The starting design was a 119-residue nanobody (VHH) directed at an RNA polymerase sigma factor 70 region 4 type 2 domain-containing protein from Fimbriiglobus ruber.

Target sequence: MILDSTAARDDLLTRLESEFDREMFDMAVANIRLRVDPETWEAFRLTAIDGLSGAEAAVRIGMKVSAVYVNRGRVQKMLQDEVQRMDGPPDAGDES

Starting nanobody sequence: QVQLVESGGGLVQAGGSLRLSCAASGSISSINVFGWYRQAPGKQRELVAAIMSDGNTDYADSVKGRFTISRDNAKNTVYLQMNSLKPGDTAVYYCNLNDLVDGRIEDYWGQGTQVTVSS

In silico complex, binder last:
């Protein structure tokens, strides 16, 4: 299975499929951005959102290219977890 | 704690192929990146290809379409299939692993394996 940053983002949006869900995704992004160093966020933004290669992003940020890739993965995981937390059941009676 | 062992280098004629392997021993976290780098004499080490734990890949422009990076997660092994080799590909190739452990990136390097492409 190959997940590029665009495909992973599109997959999350597809599963949500509503304007409210897009607002939840935007809120998750805002929350995660507050929890990571600016350079970590930039590694994700430049590669996953803007589509730059890891090498191009590394030069812009002043970061090792390997660190760009790891930090992209870190942010992607944090976003996935945050979306799940925000979309989780409101009480013990799970709404599956 | 992670050790990387490379194999598969050697001497090959231009236009030929080689497959490099790198086996990682030890525990690896769920967020990690394997990479192949190369260094020719008198030059800086450069990224050749990277593969992330989610399977996403990236390649240097000079090798796109000729080299393929892949991984076998069950064996913690990364591969570099090198086709259509050129004399300019001659270098020591290094396996690299960056592993995210407890919020820190741990950086591991193999010993390097020589690839020599003769005209």

Residues are numbered sequentially along each chain, not by an antibody scheme. All structures and binding changes here were predicted by computation, not observed in experiments.

The nanobody sat mainly against a helical stretch of the target, from Val65 to Lys77. In CDR1, Ile31 lay against target Gly73 and Lys77, and Val33 against Tyr69 and Val70. Framework residues Tyr37 and Leu47 met target Val65, while Leu47 and CDR2 residues Ala50, Met52 and Asp58 gathered around target Tyr69. CDR3 ran along the target's Lys64, Ser66, Ala67, Val70 and Arg74.

## Candidate 1: Val33Lys

Val33Lys put a long, positively charged side chain into CDR1, where valine had rested against target Tyr69 and Val70. The candidate badly underperformed the starting design in silico, and no reliable pose emerged. Lysine was probably too long and too polar for a spot between an aromatic ring and a hydrophobic side chain.

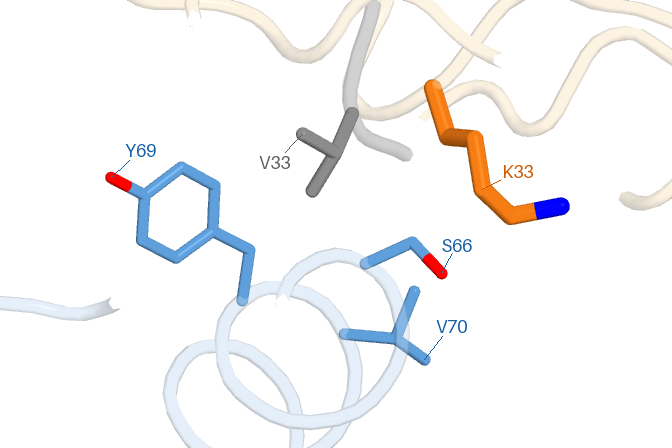
Val33Lys near target Ser66, Tyr69 and Val70, with the old side chain in gray, the new one in orange and target residues in blue. These views use one predicted model apiece and draw its polar contacts as dashes; some don't hold up in repeat predictions, and the text doesn't count them.

## Candidate 2: Val33Ser

Val33Ser replaced the same valine, in contact with target Tyr69 and Val70, with a small polar residue. This was expected to reduce affinity sharply. The binding mode was left uncertain, but serine would offer much less nonpolar surface to those two residues, suggesting that being small was not enough here.

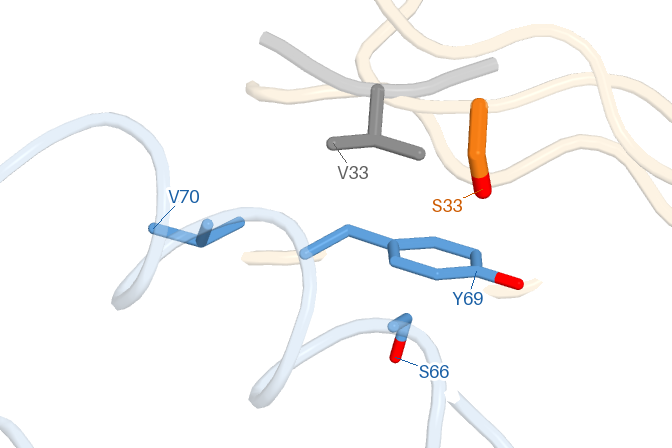
Val33Ser beside target Ser66, Tyr69 and Val70.

## Candidate 3: Asp58Ser

Asp58Ser shortened a CDR2 residue that lay against target Tyr69 and hydrogen-bonded both to it and to the backbone of target Gly54. The candidate underperformed in silico and could not be placed with confidence. Serine can form hydrogen bonds, but its single hydroxyl probably could not bridge the partners that the carboxylate had held.

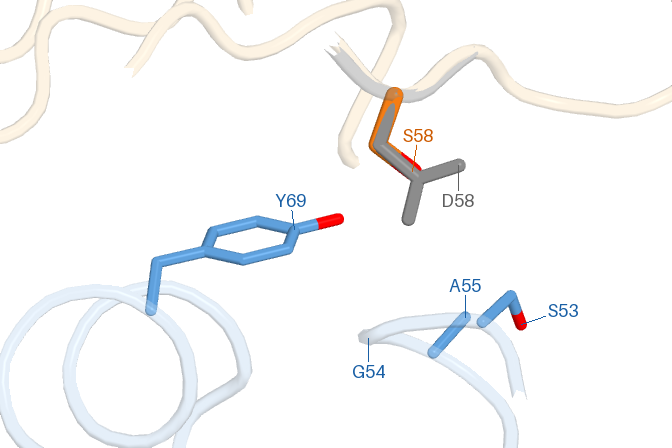
Asp58Ser overlaid on the earlier pose, with target Ser53, Gly54, Ala55 and Tyr69.

## Candidate 4: Ile105Leu

Ile105Leu exchanged one isomer for another in CDR3, where isoleucine covered target Ala67 and Val70. Predicted affinity fell, and the model gave no dependable pose. Since the two residues are similarly hydrophobic, shape may have mattered: isoleucine branches closer to the backbone and may have fitted this patch better.

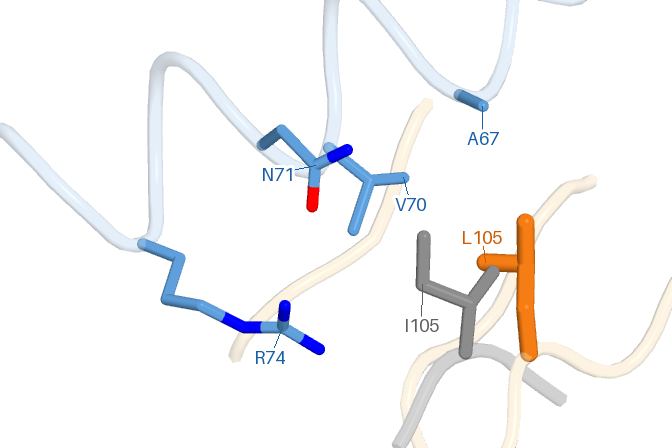
Ile105Leu among target Ala67, Val70, Asn71 and Arg74.

## Candidate 5: Asn98Leu/Gly103Ala

Asn98Leu/Gly103Ala changed two CDR3 positions. Asn98 had touched and hydrogen-bonded to target Ser66, and the backbone of Gly103 had hydrogen-bonded to target Arg74. Together, the edits were expected to reduce affinity greatly, and no convincing pose was found. Leucine may have crowded Ser66, or alanine may have strained a loop conformation suited to glycine; the two effects could not be separated.

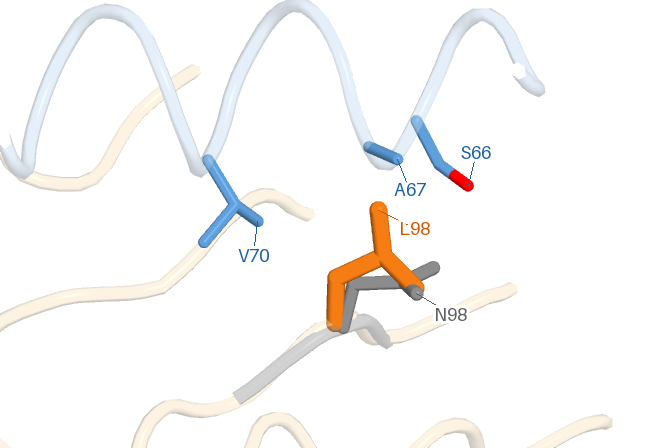
Asn98Leu overlaid on the earlier pose, with target Ser66, Ala67 and Val70.

## Candidate 6: Asn56Ile/Leu100Asp

Asn56Ile/Leu100Asp made a CDR2 position hydrophobic and a CDR3 position acidic. Asn56 had touched target Asp4, while Leu100 had leaned on target Val70 and Arg74. This candidate outperformed the starting design by a wide margin in silico and became the best design so far, so both edits were carried forward.

The pose shifted. Ile56 now lay against target Arg72, and Asp100 kept the contacts with Val70 and Arg74 while adding a salt bridge to Arg74. Elsewhere, binder Ile31 reached Arg74 and binder Met52 reached Arg72, although binder Asp107 lost its salt bridge to target Lys64. Arginine offers both a charged tip and a nonpolar stem, so aspartate could plausibly pair with one arginine while isoleucine rested along the other. Neither edit was tried alone, so the gain belonged to the pair.

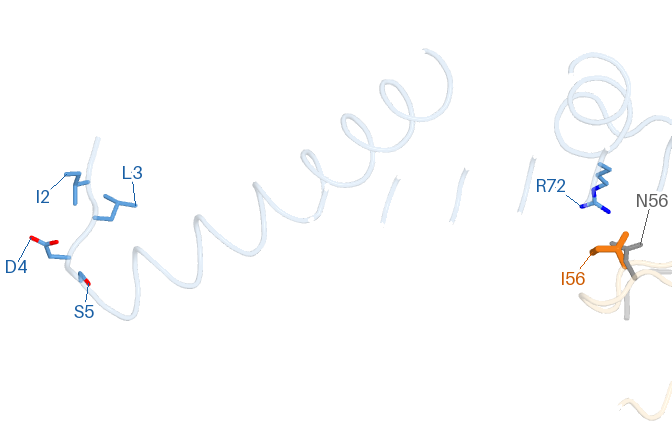
Asn56Ile with target Ile2, Leu3, Asp4, Ser5 and Arg72.

## Candidate 7: Arg104Glu

Arg104Glu reversed the charge of a CDR3 residue that only grazed target Arg74. Predicted affinity was essentially unchanged, and the edit was not kept. Glutamate made equally little contact with Arg74, so the side chain probably sat too far toward the edge for its charge to matter.

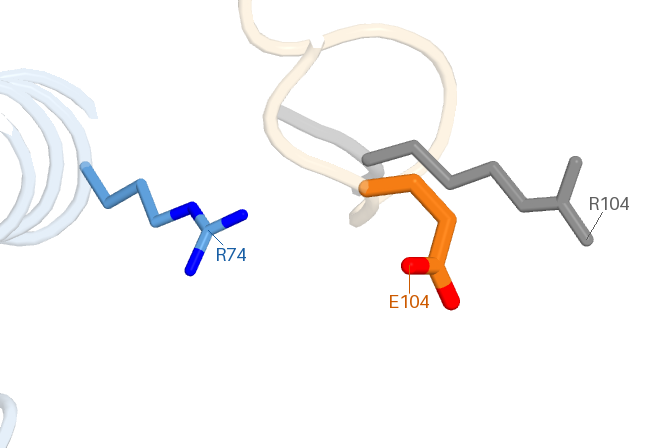
Arg104Glu and target Arg74.

## Candidate 8: Ile31Thr/Ile105Ser

Ile31Thr/Ile105Ser swapped two isoleucines for smaller hydroxyl-bearing residues. Ile31 had contacted target Gly73, Arg74 and Lys77, and Ile105 had covered target Ala67 and Val70. In silico, the candidate fell far short of the best design so far, and its placement was unresolved. Losing nonpolar coverage at two places along the helix was the likely cause, though each edit's share was unknown.

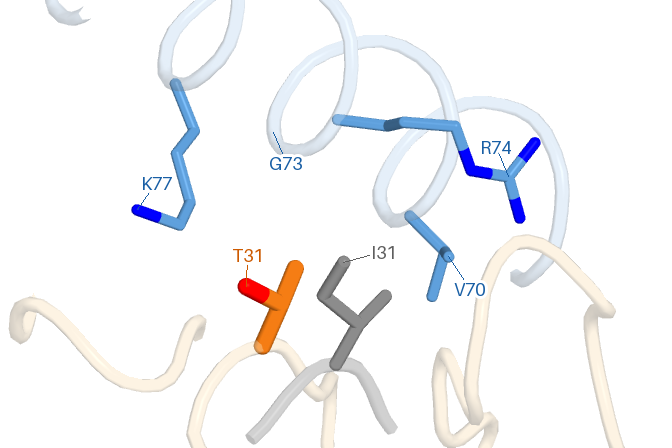
Ile31Thr near target Val70, Gly73, Arg74 and Lys77.

## Candidate 9: Ile31Leu

Ile31Leu kept the size and hydrophobicity of the residue facing target Gly73, Arg74 and Lys77 but moved its branch point. The edit was expected to reduce affinity. Leucine still touched Gly73 and Arg74 but no longer reached Lys77. Glycine leaves a shallow hollow on a helix, and isoleucine seemed better shaped to fill it while meeting the stems of both basic neighbors.

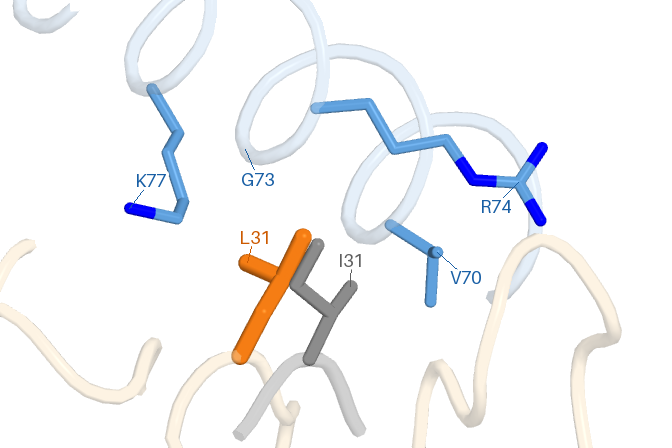
Ile31Leu against target Val70, Gly73, Arg74 and Lys77.

## Candidate 10: Ala50Ser

Ala50Ser added a hydroxyl to a small CDR2 residue that sat against target Tyr69. The candidate underperformed heavily in silico. Serine still touched Tyr69, so the contacts alone did not explain the drop. One possibility was that the hydroxyl was shut away from water beside the ring without gaining a hydrogen-bond partner.

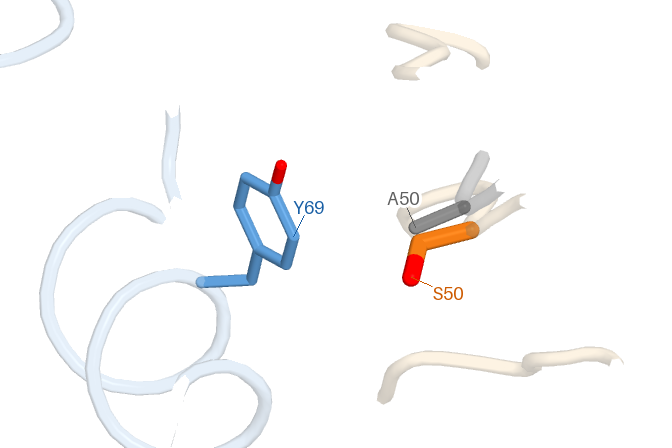
Ala50Ser next to target Tyr69.

## Candidate 11: Val33Trp

Val33Trp placed a large aromatic side chain where valine met target Tyr69 and Val70. A steep loss of affinity was predicted, with no trustworthy pose. Tryptophan supplied nonpolar surface but probably could not fit. Taken with the lysine and serine results, this suggested that the position needed to be both compact and hydrophobic.

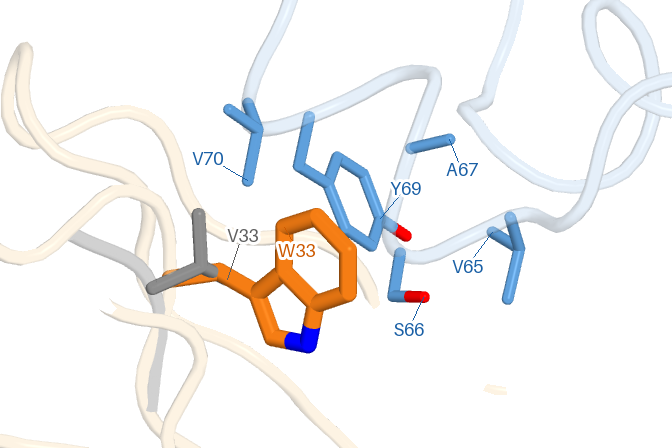
Val33Trp overlaid on the earlier pose, with target Val65, Ser66, Ala67, Tyr69 and Val70.

## Candidate 12: Asn98Gly

Asn98Gly removed a CDR3 side chain that, in the best design so far, only brushed target Ser66 and Val70. The edit was expected to enhance affinity, and it was carried forward along with Ile56 and Asp100.

Glycine itself made little contact, and the changes appeared around it. Binder Asp107 regained its salt bridge to target Lys64 and formed a hydrogen bond to Ser66, while binder Val33 traded contact with Val70 for Ser66. Binder Leu47 lost touch with target Val65, as did binder Met52 with target Arg72. The extra room or backbone freedom may have let CDR3 settle around Ser66, with Asp107 as its polar partner.

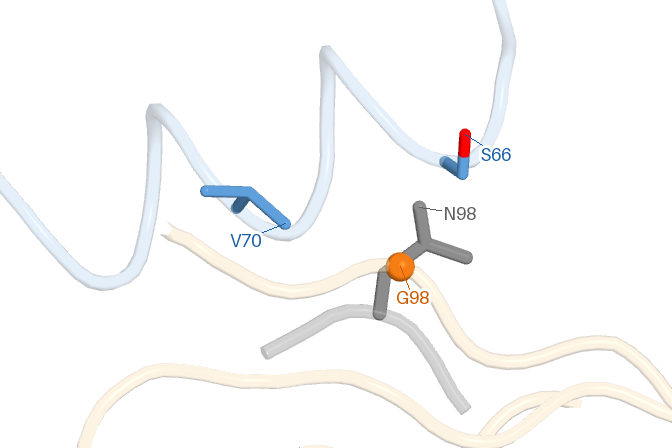
Asn98Gly facing target Ser66 and Val70.

## Candidate 13: Asp58Leu

Asp58Leu substituted a nonpolar side chain of similar shape for the aspartate, which touched target Ser53 and Tyr69 and hydrogen-bonded to Tyr69 and the Gly54 backbone. Modelled affinity dropped far below that of the best design so far, and the pose was indeterminate. Leucine's side chain cannot make those hydrogen bonds. Together with the serine result, this pointed to a need for both reach and polarity.

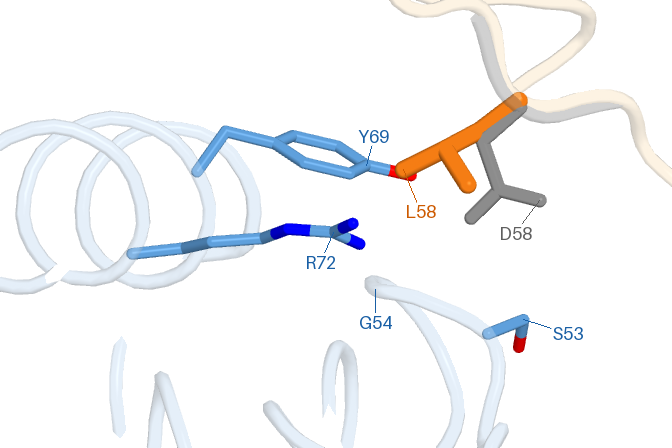
Asp58Leu overlaid on the earlier pose, with target Ser53, Gly54, Tyr69 and Arg72.

## Candidate 14: Gly98Asp

Gly98Asp introduced an acidic side chain where glycine had been in only marginal contact with target Ser66 and Val70. The candidate strongly underperformed in silico.

The pose shifted, and Asp98 touched and hydrogen-bonded to Ser66. However, binder Asp107 lost its bonds to both Lys64 and Ser66, and binder Val33 moved from Ser66 back to Val70. The new aspartate may have competed with Asp107 for Ser66 and repelled it, so that a new hydrogen bond came at the price of a better arrangement.

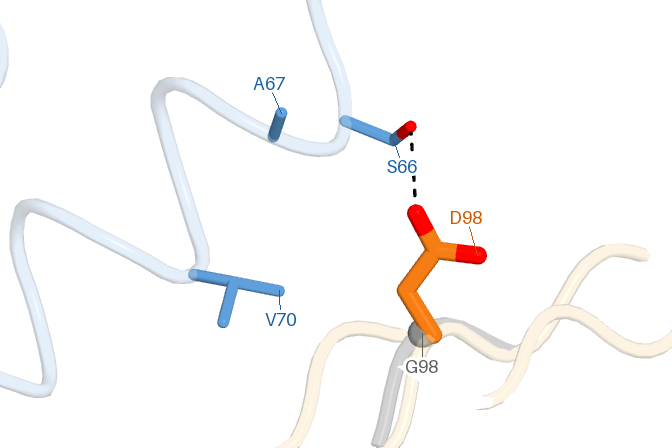
Gly98Asp with target Ser66, Ala67 and Val70, the old binder overlaid on the new pose.

## Candidate 15: Gly98Arg

Gly98Arg put a long, basic side chain at the same position, where glycine skimmed target Ser66 and Val70. This edit was expected to reduce affinity severely, and the model did not settle on a pose. Arginine probably lacked room and would have brought positive charge toward target Lys64. With both charges faring poorly, crowding seemed the simplest shared explanation.

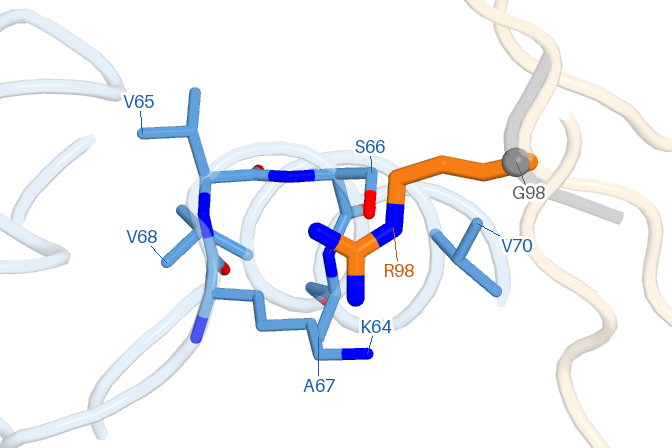
Gly98Arg overlaid on the earlier pose, with target Lys64, Val65, Ser66, Ala67, Val68 and Val70.

## Candidate 16: Asp58Ser/Gly98Tyr

Asp58Ser/Gly98Tyr altered both the aspartate bonded to target Gly54 and Tyr69 and the glycine lying just off target Ser66 and Val70. In silico it did far worse than the best design so far and yielded no credible pose. Asp58Ser alone had been unfavorable in the starting design, and tyrosine may have added crowding, but its contribution was not isolated.

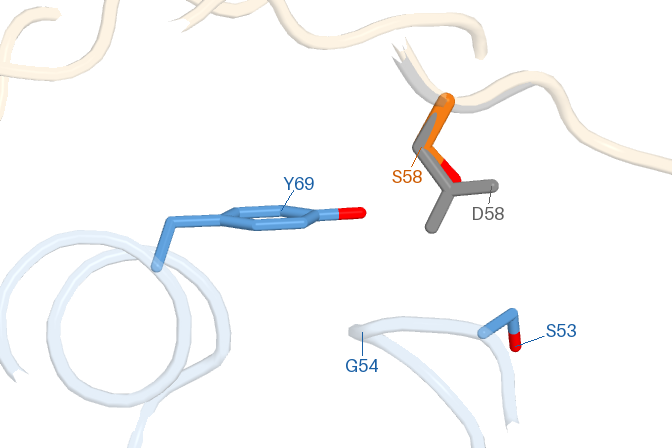
Asp58Ser overlaid on the earlier pose, with target Ser53, Gly54 and Tyr69.

## The final design and the target's preferences

The best design overall was candidate 12, carrying Asn56Ile/Asn98Gly/Leu100Asp. It far outperformed the starting design in silico, and its predicted interface was of moderate confidence.

Final nanobody sequence: QVQLVESGGGLVQAGGSLRLSCAASGSISSINVFGWYRQAPGKQRELVAAIMSDGITDYADSVKGRFTISRDNAKNTVYLQMNSLKPGDTAVYYCNLGDDVDGRIEDYWGQGTQVTVSS

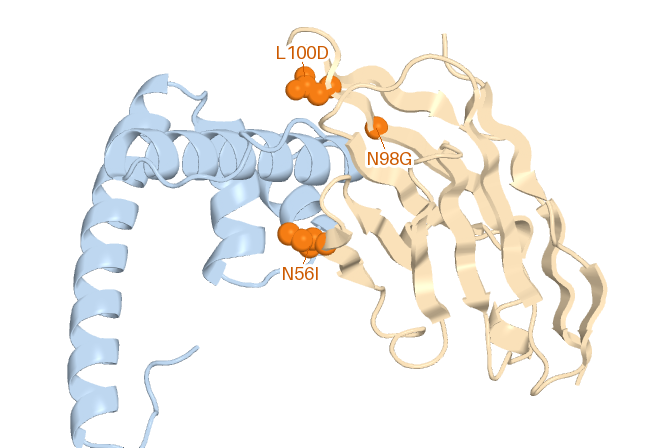
The whole final complex, with the target in pale blue, the binder in pale orange and the side chains that differ from the start as orange spheres.

The predictions favored a close-fitting nonpolar surface along the target helix. Target Tyr69 was the hub, surrounded by binder Val33, Leu47, Ala50, Met52 and Asp58. Position 33 suited a compact hydrophobic residue, and position 50 preferred alanine to serine. Isoleucine was favored over leucine both at 31, facing target Gly73, Arg74 and Lys77, and at 105, over target Ala67, Val70 and Arg74.

Around that surface, the predictions favored precisely placed acidic groups: binder Asp58 for target Tyr69 and the Gly54 backbone, Asp107 for Lys64 and Ser66, and Asp100 for Arg74, which also bonded to the binder's Gly103 backbone. The support for Asp100 came jointly with Ile56, against target Arg72, and Asp107 was never varied. Position 98 did best as glycine, leaving space near target Ser66.

The changes to avoid, by these predictions, were bulk or charge at binder positions 33 and 98, hydroxyls in place of the nonpolar contacts, and loss of the carboxylate at 58. Negative charge was not useful everywhere on this basic surface: it made no appreciable difference at the peripheral position 104 and was strongly disfavored at 98.